Binder edits at the surface of a DUF4304 protein

The binder covered a patch of strands, bordered by loops and helical segments, on a bacterial DUF4304 domain-containing protein. Aromatic and aliphatic side chains gave this surface a hydrophobic middle, with charged and polar groups around the rim.

Target sequence: MKFKEAVQILGYKLEEKYRDLGFKYKKSDRTLTMHSKNFTYMIAFFSFSGNTNEKIDVDVCYIINRRPYDPSPDADSQVLYHSLWNKGVYLDIANEEKIDTAYTIICKWMDKILIAKLDELCAAE

Starting binder sequence: MLSEEQIMEARHAVLRDYASIILSKGPQYADSLSRTWEEFDRMAKAGRDVRPIPRRARRELLR

Modelled complex:
Amino acid sequence: MKFKEAVQILGYKLEEKYRDLGFKYKKSDRTLTMHSKNFTYMIAFFSFSGNTNEKIDVDVCYIINRRPYDPSPDADSQVLYHSLWNKGVYLDIANEEKIDTAYTIICKWMDKILIAKLDELCAAE
Amino acid sequence: MLSEEQIMEARHAVLRDYASIILSKGPQYADSLSRTWEEFDRMAKAGRDVRPIPRRARRELLR
Repeated sequence: MKFKEAVQILGYKLEEKYRDLGFKYKKSDRTLTMHSKNFTYMIAFFSFSGNTNEKIDVDVCYIINRRPYDPSPDADSQVLYHSLWNKGVYLDIANEEKIDTAYTIICKWMDKILIAKLDELCAAE
Repeated sequence: MLSEEQIMEARHAVLRDYASIILSKGPQYADSLSRTWEEFDRMAKAGRDVRPIPRRARRELLR
């Protein structure tokens, strides 16, 4: 299985789980994304060098940016960045069994980190 | 020779700017940014200085 194919399967599984919150998997940028009034919530998937069809390491990053996005150097538009790999969470998505395992782990971290932050930010809107 | 902390800081800088480039310039940059991350990972594994990679990504964001 190739990285883009594996991420698409994983991404659509996550979209189904979090659809009621407005998350959609976007193939064009390989992100699971939701827009609120003031924030963009993004889950991004990054490949590592040396991946094969039999071992596909992925880093899953939870990112929140302010809306409208201000690209100026003085703007602090990113309010959250959280990489699972940086936290010692190593995920392999090379087959459907491994994707199911990664899905379960990602959902626990989404509920613990991303959704909790979403609730905080929405309460402050 | 960069410390583990310096590598992680540089990695964070590349990935932070990834979302910013997509939001400001569009989703068509996703493949280019993925290749930039793979370059970072390959250089880090080889023990090379990865600090130029975040600077290049940041400069692209601001162009």

The binder was a helical miniprotein of 63 residues. Its first helix lay across target Phe46, Ile63 and Met42 and reached Tyr69, while its second met target Lys4, Arg30 and the loop from Ser47 to Ser49. All structures and binding effects described here were computed, and experiments would be needed to confirm them. Each round edited the running best, initially the starting design, and was judged against it.

Round 1. M8I+S24A+P27Y changed binder Met8, which touched target Asn86, Ser24, which rested on target Tyr69, and Pro27, which met target Ser28 and Asp29. The combination was predicted to be deleterious, and the variant could not be placed reliably. Proline often suits the beginning of a helix, so a bulky tyrosine may have disturbed how helix 2 met the target loop, although the edits were not separated.

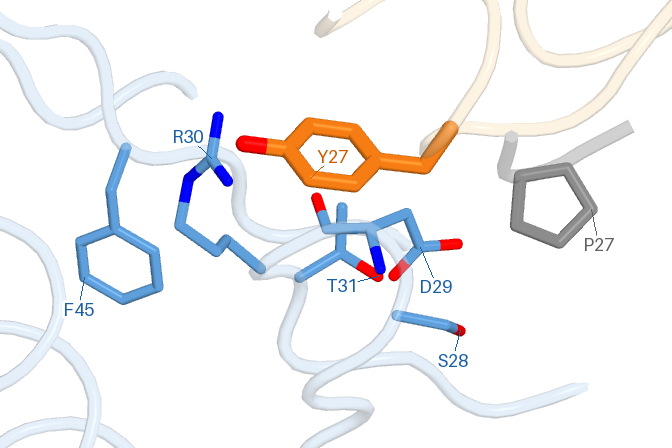
P27Y overlaid on the earlier design's pose near target Ser28, Asp29 and Arg30, with the old side chain gray, the new one orange and target residues blue. Dashes in these pictures mark polar contacts in a single prediction; some don't hold up in repeat predictions, and the text doesn't count them.

Round 2. S20L+S24F+W37N replaced the helix 1 serines beside target Tyr69, of which Ser20 formed a hydrogen bond to it, and the helix 2 tryptophan that met target Phe46 and the Ser47 backbone. The modelled interface improved, and this became the running best. The binder shifted, bringing Leu20 against target Ile63 and Val79 and Phe24 against target Asn65 and Tyr69, while Asn37 kept the tryptophan's contacts. Binder His12 and Leu15 moved from target Tyr81 to Leu84. Better burial of hydrophobic surface plausibly helped, but no single edit could be credited.

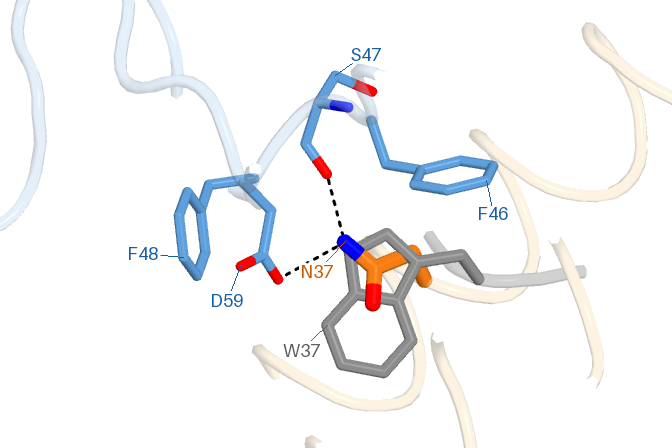
W37N beside target Phe46, Ser47, Phe48 and Asp59.

Round 3. R16N+Y18I altered helix 1, where Arg16 formed a salt bridge with target Asp76 and lay against Val79 and His82, and binder Tyr18 had no persistent partner. The modelled interface deteriorated sharply, leaving no dependable binding arrangement. Asparagine is short and uncharged, so it probably could not replace the arginine's reach or charge pairing.

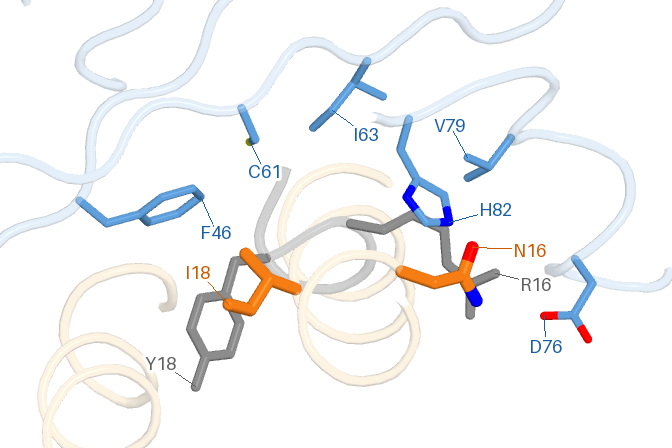
R16N+Y18I with target Phe46, Asp76, Val79 and His82.

Round 4. R16L+I22Q+R42H changed the same arginine, along with binder Ile22, which touched target Asp29, and Arg42, which grazed target Ser49. These edits were predicted to be strongly deleterious, and the binder's position became uncertain. Leucine offers hydrophobic bulk but cannot pair with an aspartate, which may have contributed.

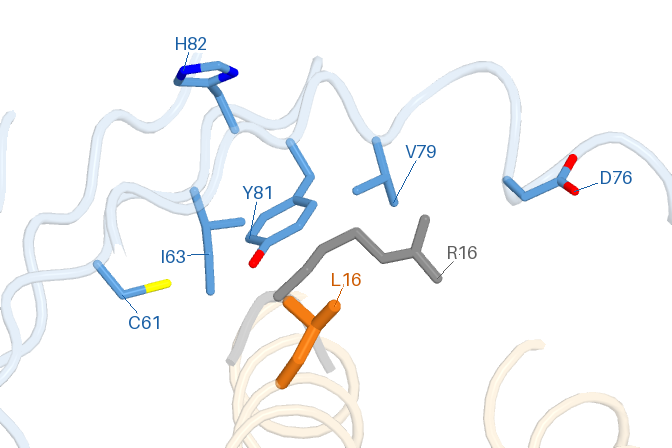
R16L among target Asp76, Val79, Tyr81 and His82.

Round 5. R16M+D31E edited both the binder's partner for target Asp76 and its helix 2 Asp31, which formed salt bridges with target Lys4 and Arg30. A large deterioration of the modelled interface followed, with no trustworthy placement. Methionine is long and flexible but uncharged, whereas glutamate keeps aspartate's charge and carries it farther out. Either could have upset the charge pairing.

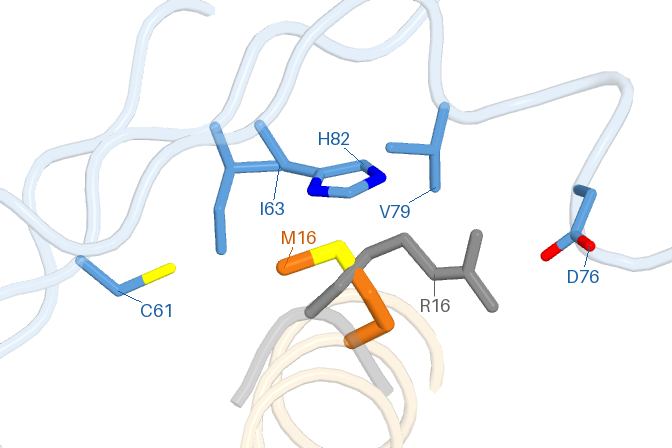
R16M near target Asp76, Val79 and His82.

Round 6. F24R+N37W replaced the binder ring lying on target Asn65 and Tyr69, and restored tryptophan where Asn37 met target Phe46 and Ser47. The pair was predicted to be deleterious. Arg24 retained only target Tyr69, while Trp37 kept the asparagine's contacts and added target Phe48. Elsewhere, binder His12 and Leu15 lost target Leu84, and the salt bridge to target Asp76 disappeared. Extra local contact apparently did not repay a poorer seating of helix 1.

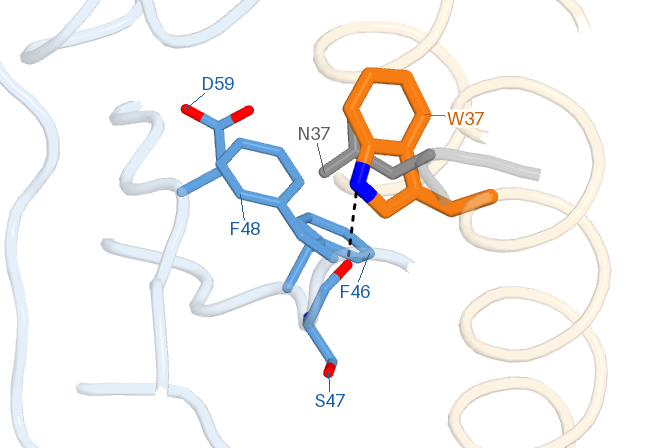
N37W next to target Phe46, Ser47 and Phe48.

Round 7. F24L+E38Q changed binder Phe24, on target Asn65 and Tyr69, and Glu38, which hydrogen-bonded to target Ser47 and lay along Phe48 and Ser49. The modelled interface deteriorated greatly, and no clear complex emerged. Leucine lacks a flat aromatic face and glutamine lacks the carboxylate, a strong hydrogen-bond acceptor, so either loss might have mattered.

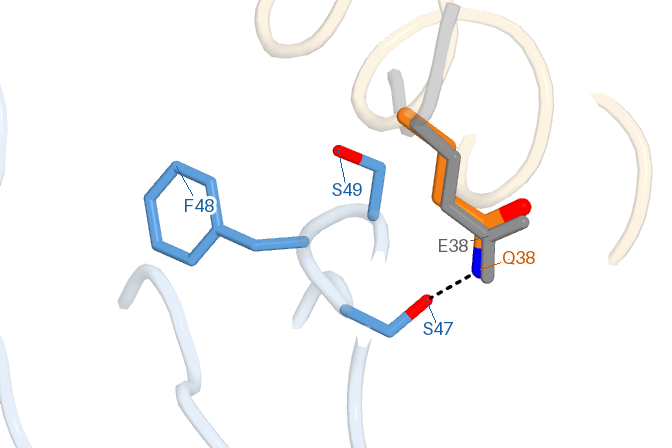
E38Q at target Ser47, Phe48 and Ser49.

Round 8. F24Y+D31G added a hydroxyl to the binder ring beside target Tyr69 and removed the side chain paired with target Lys4 and Arg30. The prediction was strongly deleterious, without a reliable docking geometry. Glycine cannot form those salt bridges, making it a reasonable suspect, but the tyrosine was never tested alone.

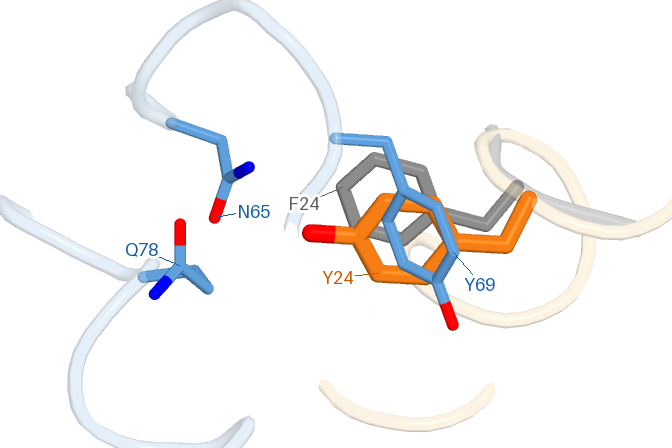
F24Y overlaid on the earlier design's pose, with target Asn65, Tyr69 and Gln78.

Round 9. L15I+E38T altered binder Leu15, seated among target Phe46, Cys61 and Leu84, and Glu38, on the target's Ser47 loop. Here the modelled interface deteriorated severely, and new contacts could not be assigned. Both replacements branch close to the backbone, which suits helices less well and may have left them short of their partners.

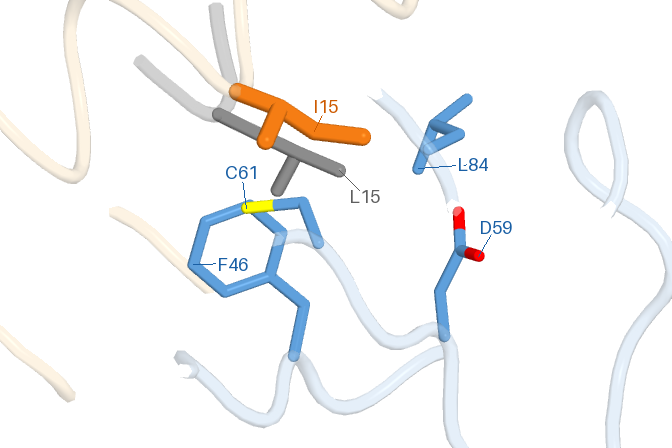
L15I among target Phe46, Asp59, Cys61 and Leu84.

Round 10. R11P+F24I changed binder Arg11, which rested against target Phe48 and Leu84, and Phe24, against target Asn65 and Tyr69. Together they were predicted to be highly deleterious, and the binding mode was unresolved. Proline lacks the backbone hydrogen-bond donor needed within a helix, so distortion of helix 1 was a likely contributor.

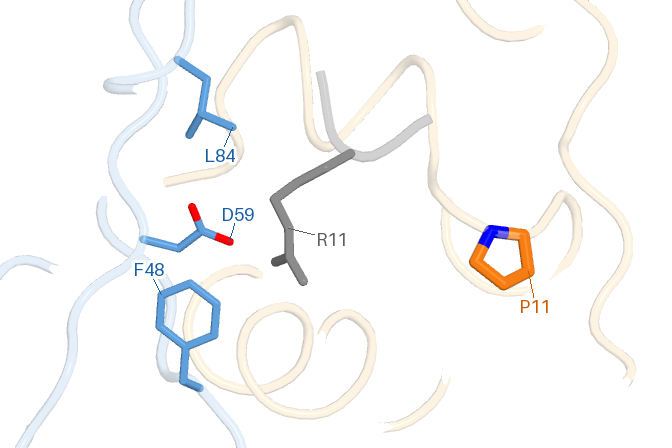
R11P overlaid on the earlier design's pose near target Phe48, Asp59 and Leu84.

Round 11. R11K+N37E kept a positive charge beside target Phe48 and Leu84 and put an acid where binder Asn37 met target Phe46 and the Ser47 backbone. The modelled interface deteriorated markedly, with no convincing placement. Glutamate may have been repelled by nearby target Asp59 or failed to reproduce the hydrogen bond, though lysine could also have played a part.

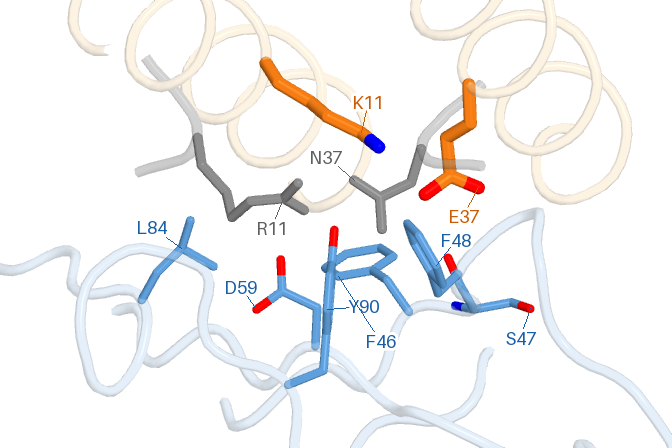
R11K+N37E with target Phe46, Ser47, Phe48, Asp59 and Leu84.

Round 12. L20M+L23P replaced binder Leu20, on target Ile63 and Val79, and Leu23, on target Thr40, Met42 and Asn65. This was predicted to be very deleterious, and the binder had no well-defined position. Proline probably both strained helix 1 and uncovered the target strands, obscuring any effect of the milder methionine edit.

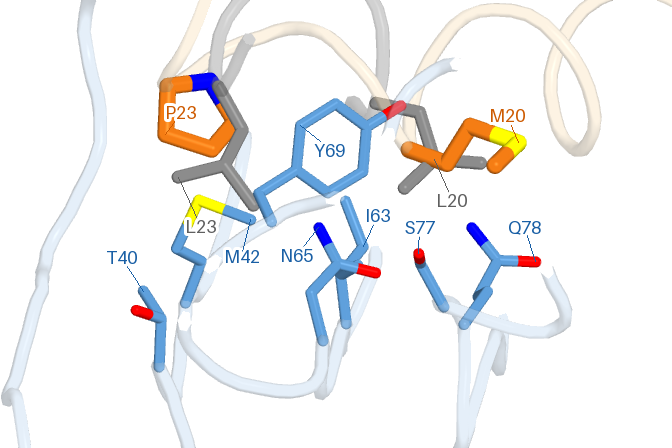
L20M+L23P facing target Thr40, Met42, Ile63 and Asn65.

Round 13. N37H+D41E edited helix 2, where Asn37 hydrogen-bonded to the target Ser47 backbone, and Asp41 touched target Phe48 and bonded to the backbone and side chain of Ser49. The modelled interface deteriorated steeply, and its geometry became unreliable. Hydrogen bonds depend on distance and angle, so even similar polar groups may have fitted this loop poorly.

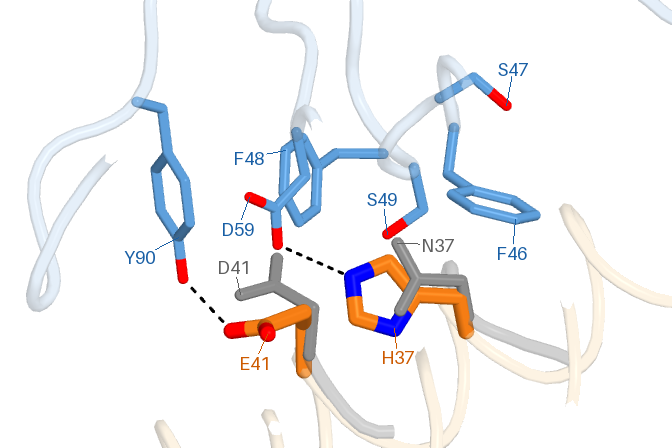
N37H+D41E along target Phe46, Ser47, Phe48 and Ser49.

Round 14. H12I+A30E changed binder His12, against target Leu84, and Ala30, which touched target Asp29 and hydrogen-bonded through its backbone to target Arg30. A strongly deleterious effect was predicted, with no settled arrangement of the chains. Glutamate might have brought crowding and charge repulsion beside target Asp29, while isoleucine removed the histidine's ring and polarity.

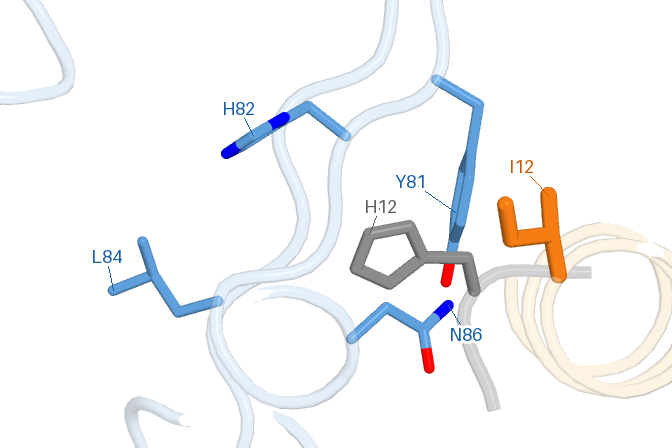
H12I near target Tyr81, His82, Leu84 and Asn86.

Round 15. L33G+P54A removed the helix 2 leucine lying on target Phe46 and replaced a helix 3 proline with no lasting target contact. The pair was predicted to be strongly beneficial and was carried into the running best. Gly33 only brushed target Phe46, Ala54 still had no steady partner, and binder Ser34 gained a hydrogen bond to the target Ser47 backbone. These contacts hardly explained so large a gain. Less bulk may have let helix 2 settle closer, or alanine may have stabilized helix 3.

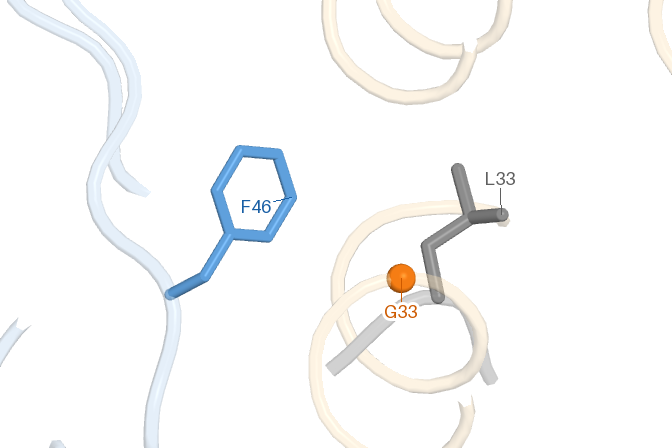
L33G beside target Phe46.

Round 16. R16H+A19L+F24I altered helix 1 of the new running best, where Arg16 engaged target Asp76, Val79 and His82, Ala19 touched target Ile63, and Phe24 touched target Tyr69. The modelled interface deteriorated. His16 hydrogen-bonded to target Ser77 in place of the arginine's contacts, Ile24 kept target Tyr69, and Leu19 spread across target Met42, Ala44, Phe46, Cys61, Tyr62 and Ile63. Meanwhile binder Leu15, Tyr18 and Leu23 lost target Asp59, Phe46 and Thr40, respectively. The missing salt bridge and displaced neighbours probably outweighed the leucine's wider reach.

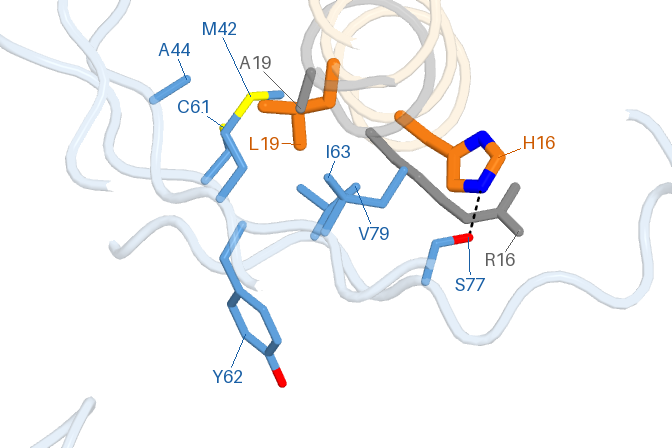
R16H+A19L with target Met42, Ala44, Ile63, Ser77 and Val79.

Round 17. L15F+A19L+S34K enlarged binder Leu15, on target Phe46, Asp59, Cys61 and Leu84, binder Ala19, on target Ile63, and binder Ser34, bonded to the target Ser47 backbone. The set was predicted to be severely deleterious. The binder shifted, with Phe15 retaining only target Phe46, Leu19 touching target Ala44, Phe46 and Ile63, and Lys34 finding no stable partner. Binder Tyr18 and Ile22 left target Phe46, and binder Asn37 lost its hydrogen bond. The added bulk likely pushed both helices out of their close fit.

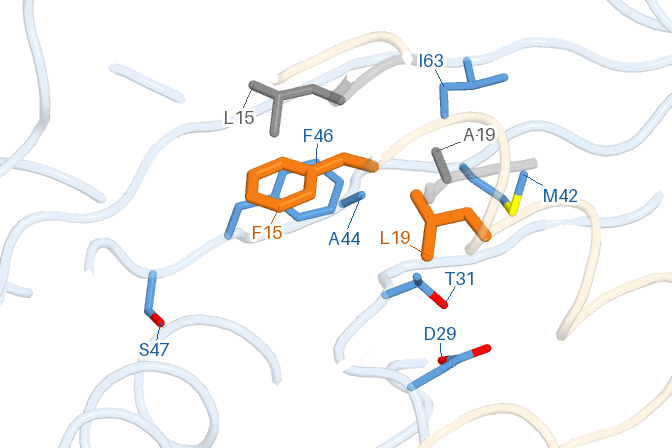
L15F+A19L facing target Met42, Ala44, Phe46 and Ile63.

The best design overall was that of round 15, carrying S20L+S24F+L33G+W37N+P54A. It was predicted to be far better than the starting design, and its interface was modelled with confidence.

Final binder sequence: MLSEEQIMEARHAVLRDYALIILFKGPQYADSGSRTNEEFDRMAKAGRDVRPIARRARRELLR

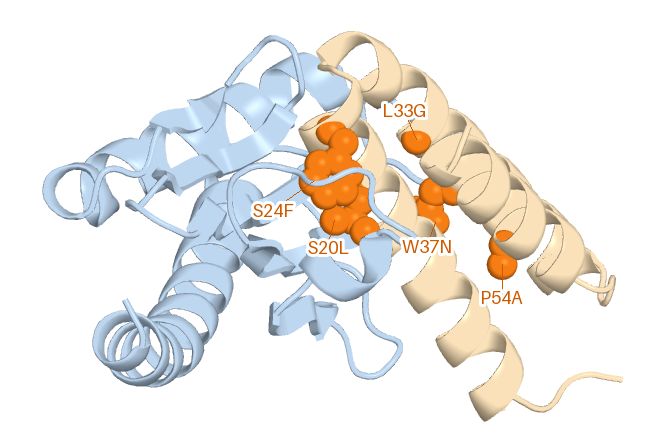
The whole final complex, with the target pale blue, the binder pale orange and side chains that differ from the start shown as orange spheres.

On helix 1, the predictions favored a hydrophobic face of carefully matched size. Binder Leu15 covered target Phe46, Cys61 and Leu84, a small Ala19 and Leu20 met target Ile63, Leu23 covered target Met42, and an aromatic Phe24 lay on target Tyr69. Alongside these, binder His12 hydrogen-bonded to target His82, and the long, positive Arg16 paired with target Asp76.

On helix 2, they favored mostly small or polar residues: Pro27 and Ala30 beside target Asp29, an acidic Asp31 for target Lys4 and Arg30, and Ser34, Asn37, Glu38 and Asp41 for hydrogen bonds to the target's Ser47 to Ser49 loop. Binder Gly33 was favored together with Ala54 in helix 3. Because edits always came in groups, preferences at single positions remained inferences. With that limit, the predictions argued against proline inside helix 1, extra bulk at binder positions 15, 19, 30 and 34, replacement of Phe24, and changes to the charge or reach of the side chains that paired with the target's polar rim.